# Substitutions in a minibinder against CutA

The starting design was a 93-residue helical minibinder modelled against the divalent-cation tolerance protein CutA from Sphingomonadaceae.

Target sequence: MSSVAIMAHKAANNDVAVIYAVFPTAGEGHDVCRKLLSEGLIACANRFPMVISHFRWEGEIEAKEEHPVLFKTSPAKAEAAMQRIAALHRYKVPAVLRLSSEGALPAYAEWVASETA

Starting binder sequence: GNYTLEEALEVVDEVVEELDEEMGSGPLKSEEEVADFAYNFIDRLERKNEGLLDFLYDKNPDLVSMLIEKLEEYRESGDHKRAVREVIEEIFN

Computed backbone of the complex, before any changes:
Amino acid sequence: MSSVAIMAHKAANNDVAVIYAVFPTAGEGHDVCRKLLSEGLIACANRFPMVISHFRWEGEIEAKEEHPVLFKTSPAKAEAAMQRIAALHRYKVPAVLRLSSEGALPAYAEWVASETA
Amino acid sequence: GNYTLEEALEVVDEVVEELDEEMGSGPLKSEEEVADFAYNFIDRLERKNEGLLDFLYDKNPDLVSMLIEKLEEYRESGDHKRAVREVIEEIFN
Repeated sequence: MSSVAIMAHKAANNDVAVIYAVFPTAGEGHDVCRKLLSEGLIACANRFPMVISHFRWEGEIEAKEEHPVLFKTSPAKAEAAMQRIAALHRYKVPAVLRLSSEGALPAYAEWVASETA
Repeated sequence: GNYTLEEALEVVDEVVEELDEEMGSGPLKSEEEVADFAYNFIDRLERKNEGLLDFLYDKNPDLVSMLIEKLEEYRESGDHKRAVREVIEEIFN
């Protein structure tokens, strides 16, 4: 079998965009997940239990409860998904990060692509 | 699942009663407090009856916007139960 076929399969099926964001309440995280799913901007999301966020604010180190979500989407939809998350978010400048992956299980990447086509 | 209006109203009344105890009953004092109530309602309903929450979202994906608008309408009276009931009734209509 040719190496070209192997390379083409790897390139076509190997990438899932992961987006990390945190929300001030669990309900907001839930609502954002539902909207992005219904709009076809993500294939799935993981809502994590509450975390304690530590940060510097106005010269002080503070702590706050926040609710993280990992969103999974296709590379083609990643920018649109990030912009939609930011638009729905209550904060003016929310923490919304795209995480790259070097690979994903091919069948999973294909499923993600199909759910966001 | 499938839900009747009466079943839904019983569940959401309990959620509102719990939130009123936690956040204080009476008028919500700002747009921020209205949004907090709506998002806390989503979170509490999920924990109490995820199936009903799924059903409501399936019927209307703008559930939170509906809640915020109606809670704002009833802000002066503080009648959160009536605000939420009217949203649920509209979704079932």

The binder sat across a target helix running through A26, G27, E28, H30, D31 and R34. From the binder's second helix, Y39, I42 and D43 covered the early turns of that helix, while D36 and E46 formed salt bridges with target R90 and R47, respectively. E46 also hydrogen-bonded to target H30. From the third helix, L53 touched target H30, D54 paired with target R34, and Y57 lay against R34 while hydrogen-bonding to target D31. V64, in the binder's fourth helix, also rested on D31.

All structures and outcomes here are computed predictions, and real binding may differ. Each mutant was compared with the parent sequence, meaning the best design up to that point.

## V64L

V64L scored far below the parent sequence. Valine had rested against target D31, and with leucine the binder could no longer be placed reliably. The longer side chain may have crowded a spot where the helices passed close together, so valine stayed.

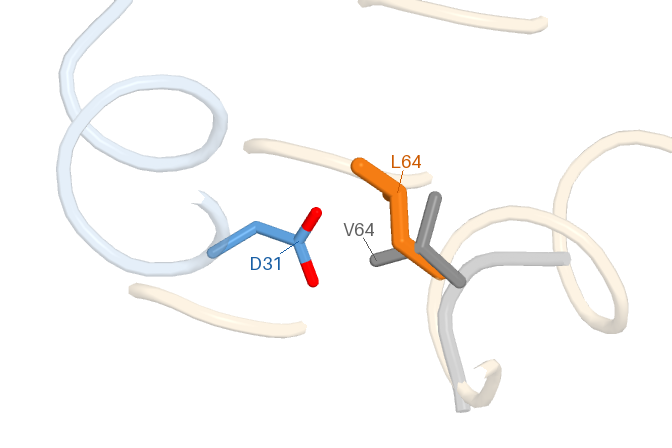
Binder substitution V64L beside target D31, with the old side chain in gray, the new one in orange and target residues in blue. In every panel, a dashed line is a polar contact in that particular model; the discussion ignores those that don't recur across predictions.

## S65D

S65D outperformed the parent sequence in silico. Serine, in the binder's fourth helix, had only grazed target K35, whereas aspartate formed a salt bridge with it. Giving that lysine a negatively charged partner probably explained the gain, and S65D was carried forward.

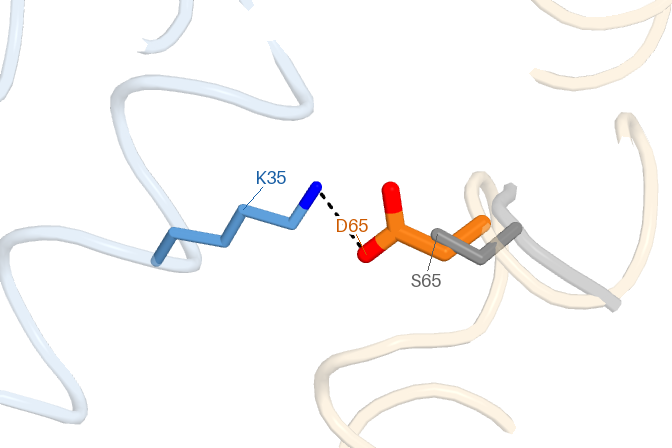
Binder substitution S65D with target K35.

## A35L

A35L scored about level with the parent sequence and was not kept. Like alanine, leucine at this second-helix position made only glancing contact with target R90, and binder Y39 lost its own contact with that arginine. The added bulk apparently found little to cover.

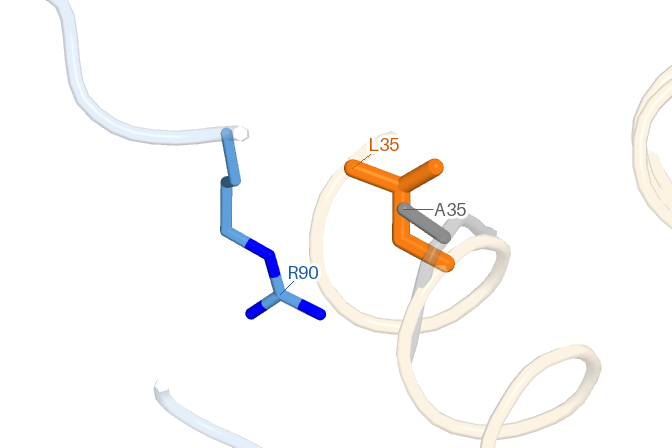
Binder substitution A35L near target R90.

## Y57E

The Y57E mutant underperformed by a wide margin in silico and was dropped. Glutamate formed a salt bridge with target R34 and a hydrogen bond to target H30, and binder D58 also paired with R34. However, tyrosine's hydrogen bond to target D31 was gone, and the negative charges of binder E57 and D65 now lay near that aspartate. Binder Y39 also lost contact with D31, and binder E46 with H30. Repulsion and disturbed neighbours seem to have outweighed the new pairings.

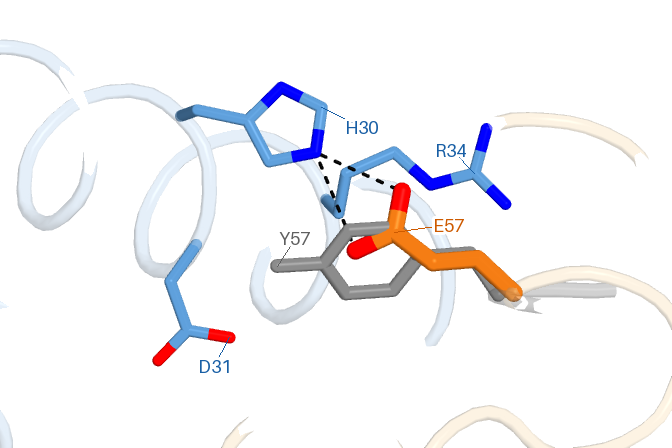
Binder substitution Y57E among target H30, D31 and R34.

## E46R

With E46R, the design scored far below the parent sequence. Glutamate had lain against target H30, hydrogen-bonded to it and formed a salt bridge with target R47, on a strand. Arginine made none of these contacts and put a positive charge beside R47, the likely cause of the loss. New contacts from binder Y57 to target H30 and from binder D58 to target R34 did not compensate, and E46 stayed.

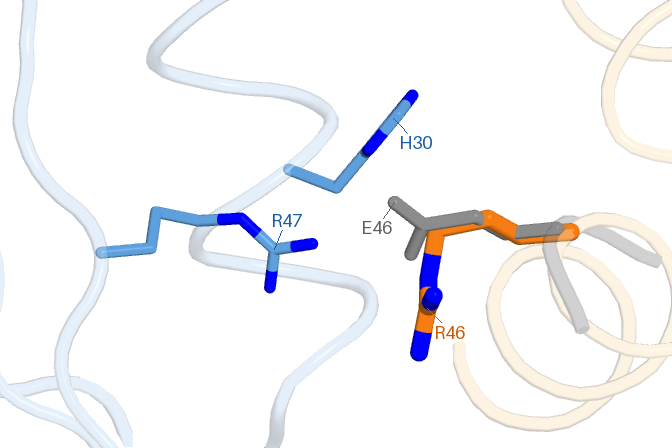
Binder substitution E46R with target H30 and R47.

## D36Q, D43I, D58W and P61E

Together, D36Q, D43I, D58W and P61E heavily underperformed in silico, and none was kept. In the parent sequence, binder D36 had paired with target R90, D43 had touched target A26, D58 had brushed target R34, and P61 had rested on target S38. The mutant had no dependable docked arrangement, so the damage could not be traced to any one substitution.

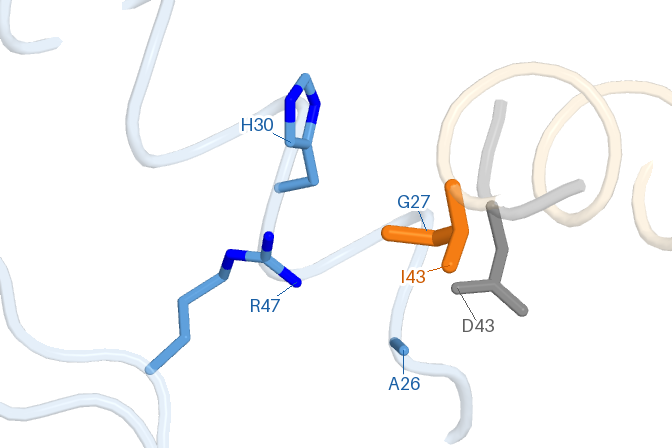
Binder substitution D43I with target A26, G27, H30 and R47.

## V64I

V64I scored far below the parent sequence and was discarded. Isoleucine met target D31 just as valine had, so the contacts did not explain the result. Taken with V64L, it suggested that this position had little room for even one more carbon.

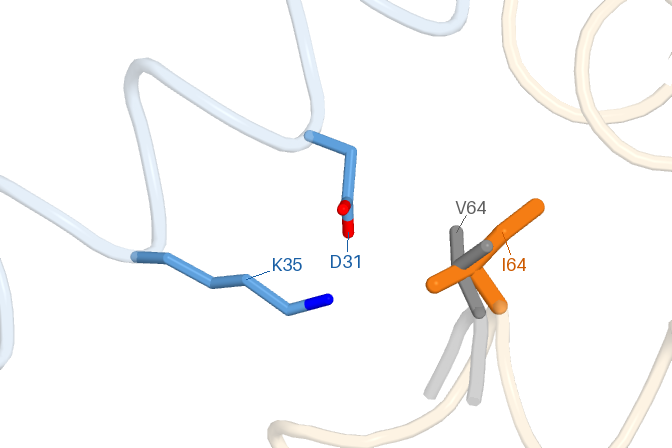
Binder substitution V64I near target D31 and K35.

## D58L

D58L made little difference in silico, and the parent sequence stood. Aspartate, in the binder's third helix, had only skimmed target R34, and leucine made no consistent contact with the target. The position appeared peripheral in this arrangement.

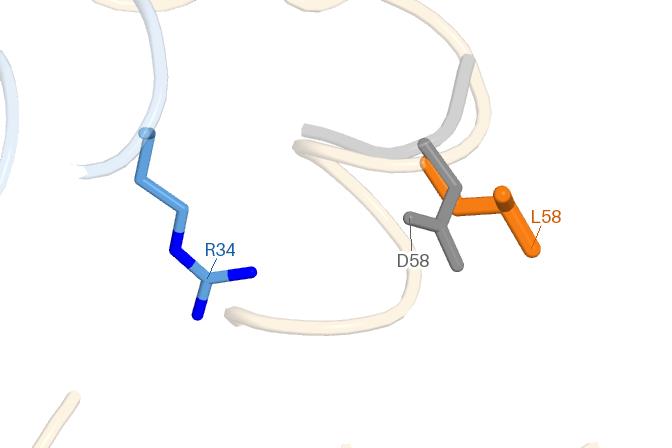
Binder substitution D58L with target R34.

## D43L

The D43L mutant scored far below the parent sequence and was not kept. Aspartate had sat against target A26, and leucine left the binder's placement uncertain. A26 lay at the start of the target helix, where exposed backbone amides often favor a short, acidic neighbour. That was a plausible reason, although the modelled aspartate showed only packing there. The result also made D43I a suspect in the earlier combination.

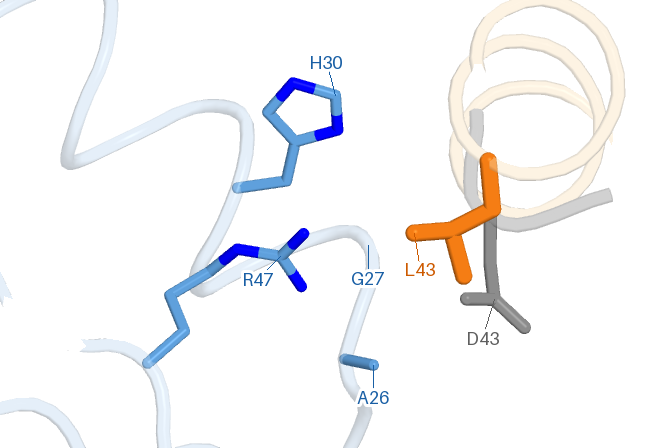
Binder substitution D43L with target A26, G27, H30 and R47.

## P61L

P61L scored above the parent sequence. Proline, in the loop before the binder's fourth helix, had rested only on target S38. Leucine kept that contact and extended it to target R34 and K35. Arginine and lysine carry their charges on long hydrocarbon stems, and covering those stems probably accounted for the improvement. P61L joined S65D in the parent sequence.

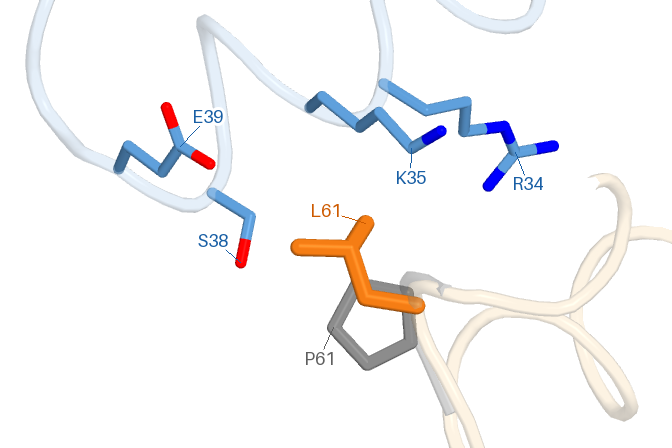
Binder substitution P61L with target R34, K35, S38 and E39.

## E10D, D20L, I42V and D54M

The combination of E10D, D20L, I42V and D54M underperformed in silico and was set aside. Binder positions 10 and 20, in the first helix, had no lasting target contact before or after. V42 touched target G27 and H30 as isoleucine had, and binder Y57 gained packing against target D31. M54 lay against target R34 but could not replace aspartate's salt bridge. That was the most visible cost, though no mutant isolated it.

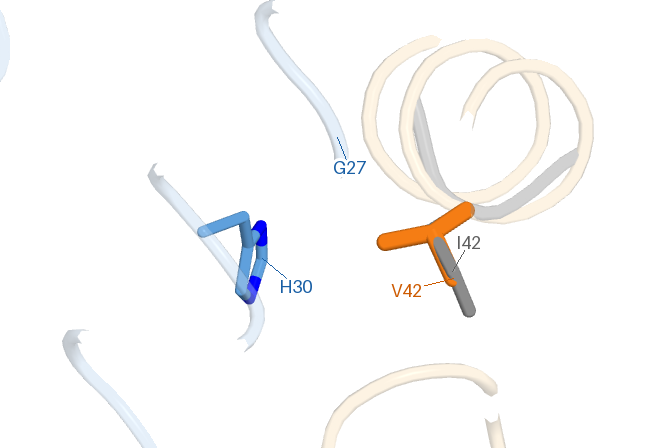
Binder substitution I42V beside target G27 and H30.

## E46Q

E46Q scored below the parent sequence, so glutamate stayed. Glutamine preserved the packing and hydrogen bond with target H30 but exchanged the salt bridge to target R47 for a hydrogen bond. As with E46R, binder Y57 gained contact with H30 and binder D58 paired with target R34. The series pointed to charge at position 46: negative did best, neutral worse and positive far worse.

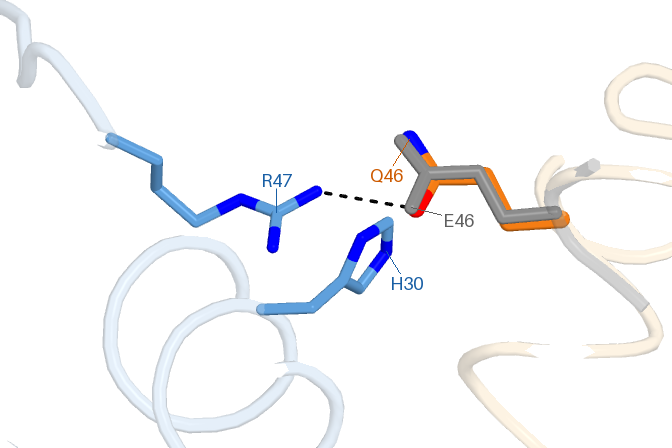
Binder substitution E46Q with target H30 and R47.

## N40E, I42V, N49D and L61D

A mutant carrying N40E, I42V, N49D and L61D underperformed the parent sequence in silico and was dropped. Binder position 40 still only grazed target T25, position 42 kept its contacts, and position 49 stayed off the interface. D61 hydrogen-bonded to target S38 but gave up leucine's packing across target R34, K35 and S38, while binder D58 gained a salt bridge to R34. The lost packing was a reasonable explanation given P61L, but I42V, shared with an earlier unsuccessful combination, could not be cleared.

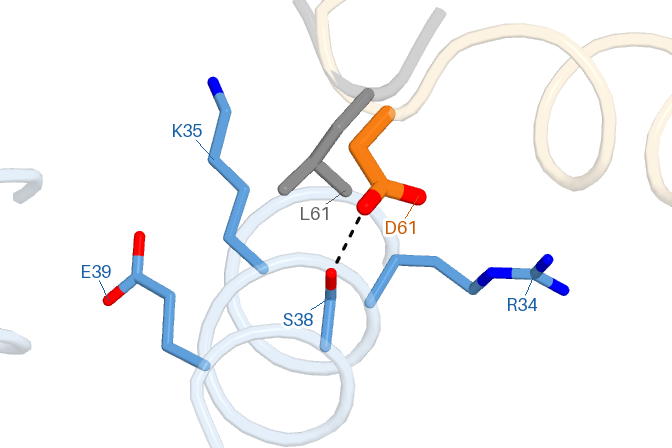
Binder substitution L61D with target R34, K35, S38 and E39.

## Y57E in the L61 background

Y57E, now made alongside binder L61, again scored far below the parent sequence. Binder E57 and D58 paired with target R34, and E57 hydrogen-bonded to target H30, but its charge sat close to target D31. Binder Y39 again came away from D31, and binder E46 from H30. Better loop packing evidently could not make up for losing the tyrosine, which was retained.

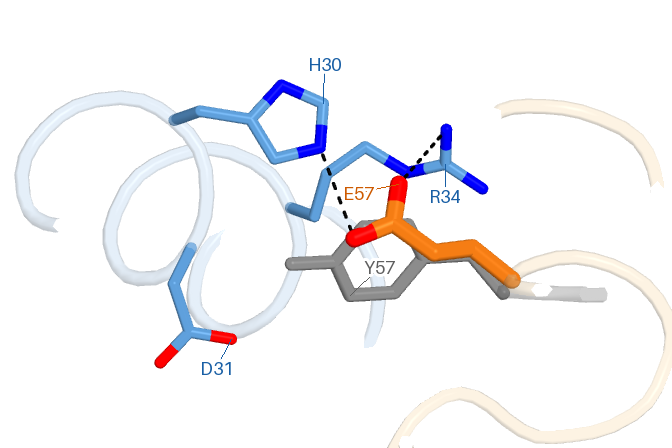
Binder substitution Y57E with target H30, D31 and R34.

## A35L, R44K, D62W and V64A

Made together, A35L, R44K, D62W and V64A outperformed the parent sequence in silico, and all were carried forward. In the binder's loop, W62 lay against target K35, which aspartate had scarcely reached. A64 kept contact with target D31 using a smaller side chain, L35 now settled against target R90, and position 44 remained off the interface. Meanwhile, binder Y39 lost contact with R90, binder I42 lost contact with target H30, and binder D65 came near the like charge of D31.

Tryptophan covering the lysine and alanine easing a tight fit were both plausible contributors, but neither was tested alone. A35L by itself had been neutral in an earlier parent sequence.

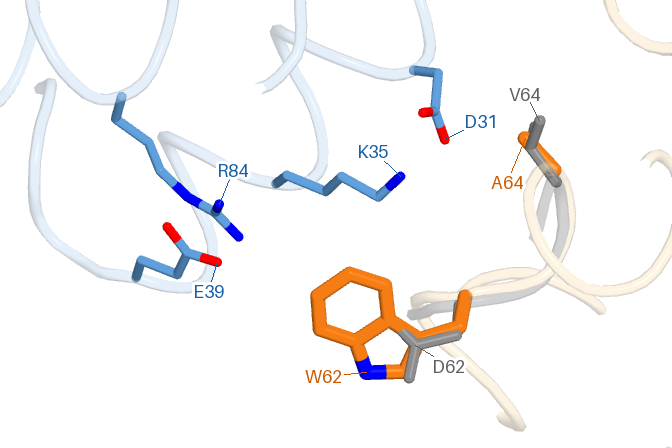
Binder substitutions D62W and V64A with target D31, K35, E39 and R84.

## D43T, Y57N, L61F and A64V

The mutant with D43T, Y57N, L61F and A64V scored far below the parent sequence and was discarded. Binder T43 hydrogen-bonded to the backbone of target G27, while F61 and V64 touched the same residues as their predecessors. N57 stayed against target R34 and gained a backbone hydrogen bond with it, but lost the bond to target D31. Binder E46 also parted from target H30, and binder D54 lost its salt bridge to R34. Earlier mutants made positions 43 and 57 likely sources of trouble, though their effects could not be separated from the added bulk at 61 and 64.

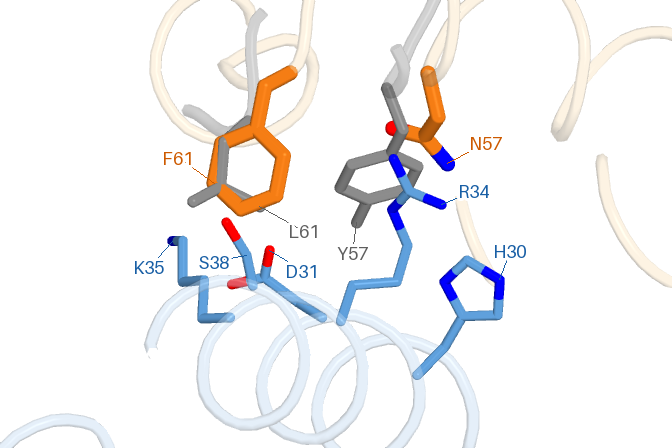
Binder substitutions L61F and Y57N with target H30, D31, R34, K35 and S38.

## L35K

L35K scored on a par with the parent sequence, and leucine stayed. Lysine lay against target R90 as leucine had, perhaps using its hydrocarbon stem while keeping its charge clear. Like A35L, this suggested a tolerant position.

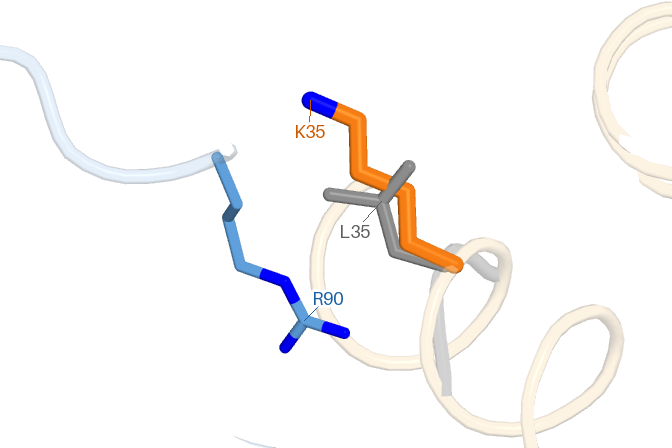
Binder substitution L35K beside target R90.

## The final design: A35L, R44K, P61L, D62W, V64A and S65D

The best design combined S65D and P61L with A35L, R44K, D62W and V64A. It scored far above the starting design, and its interface was predicted with confidence.

Final binder sequence: GNYTLEEALEVVDEVVEELDEEMGSGPLKSEEEVLDFAYNFIDKLERKNEGLLDFLYDKNLWLADMLIEKLEEYRESGDHKRAVREVIEEIFN

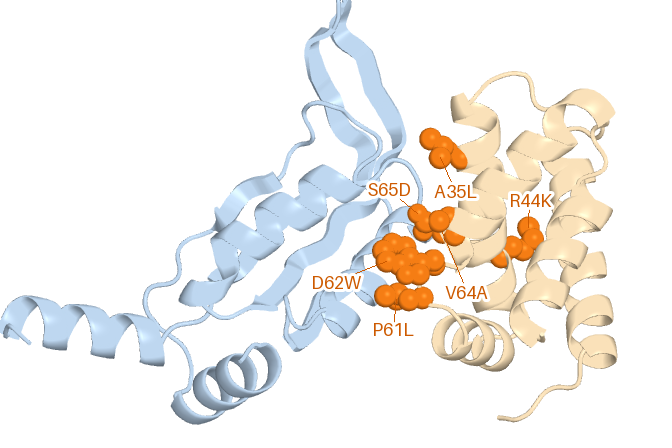
The whole final complex, with the target in pale blue, the binder in pale orange and side chains that differ from the start as orange spheres.

## What the predictions favor against CutA

The predictions favored acidic binder residues facing the target's basic ones: E46 at R47, D65 at K35, D54 at R34 and D36 at R90. Single substitutions supported the first two pairings, while the others were changed only in combinations. In the middle of the site, the predictions favored tyrosine at binder position 57, spanning target D31 and R34, and aspartate at 43, beside target A26. Binder Y39 covered target G27, E28 and D31 but was never varied.

Farther along the target helix, the preferred designs laid nonpolar side chains over R34, K35 and S38, using leucine at binder position 61 and, less certainly, tryptophan at 62. Binder position 64 did best with a side chain no larger than valine, while 35 and 58 tolerated the single substitutions tried.

The changes to avoid, by these predictions, were extra bulk at binder position 64, a large hydrophobic residue at 43, loss of the negative charge at 46, and replacement of Y57, particularly by an acid facing target D31.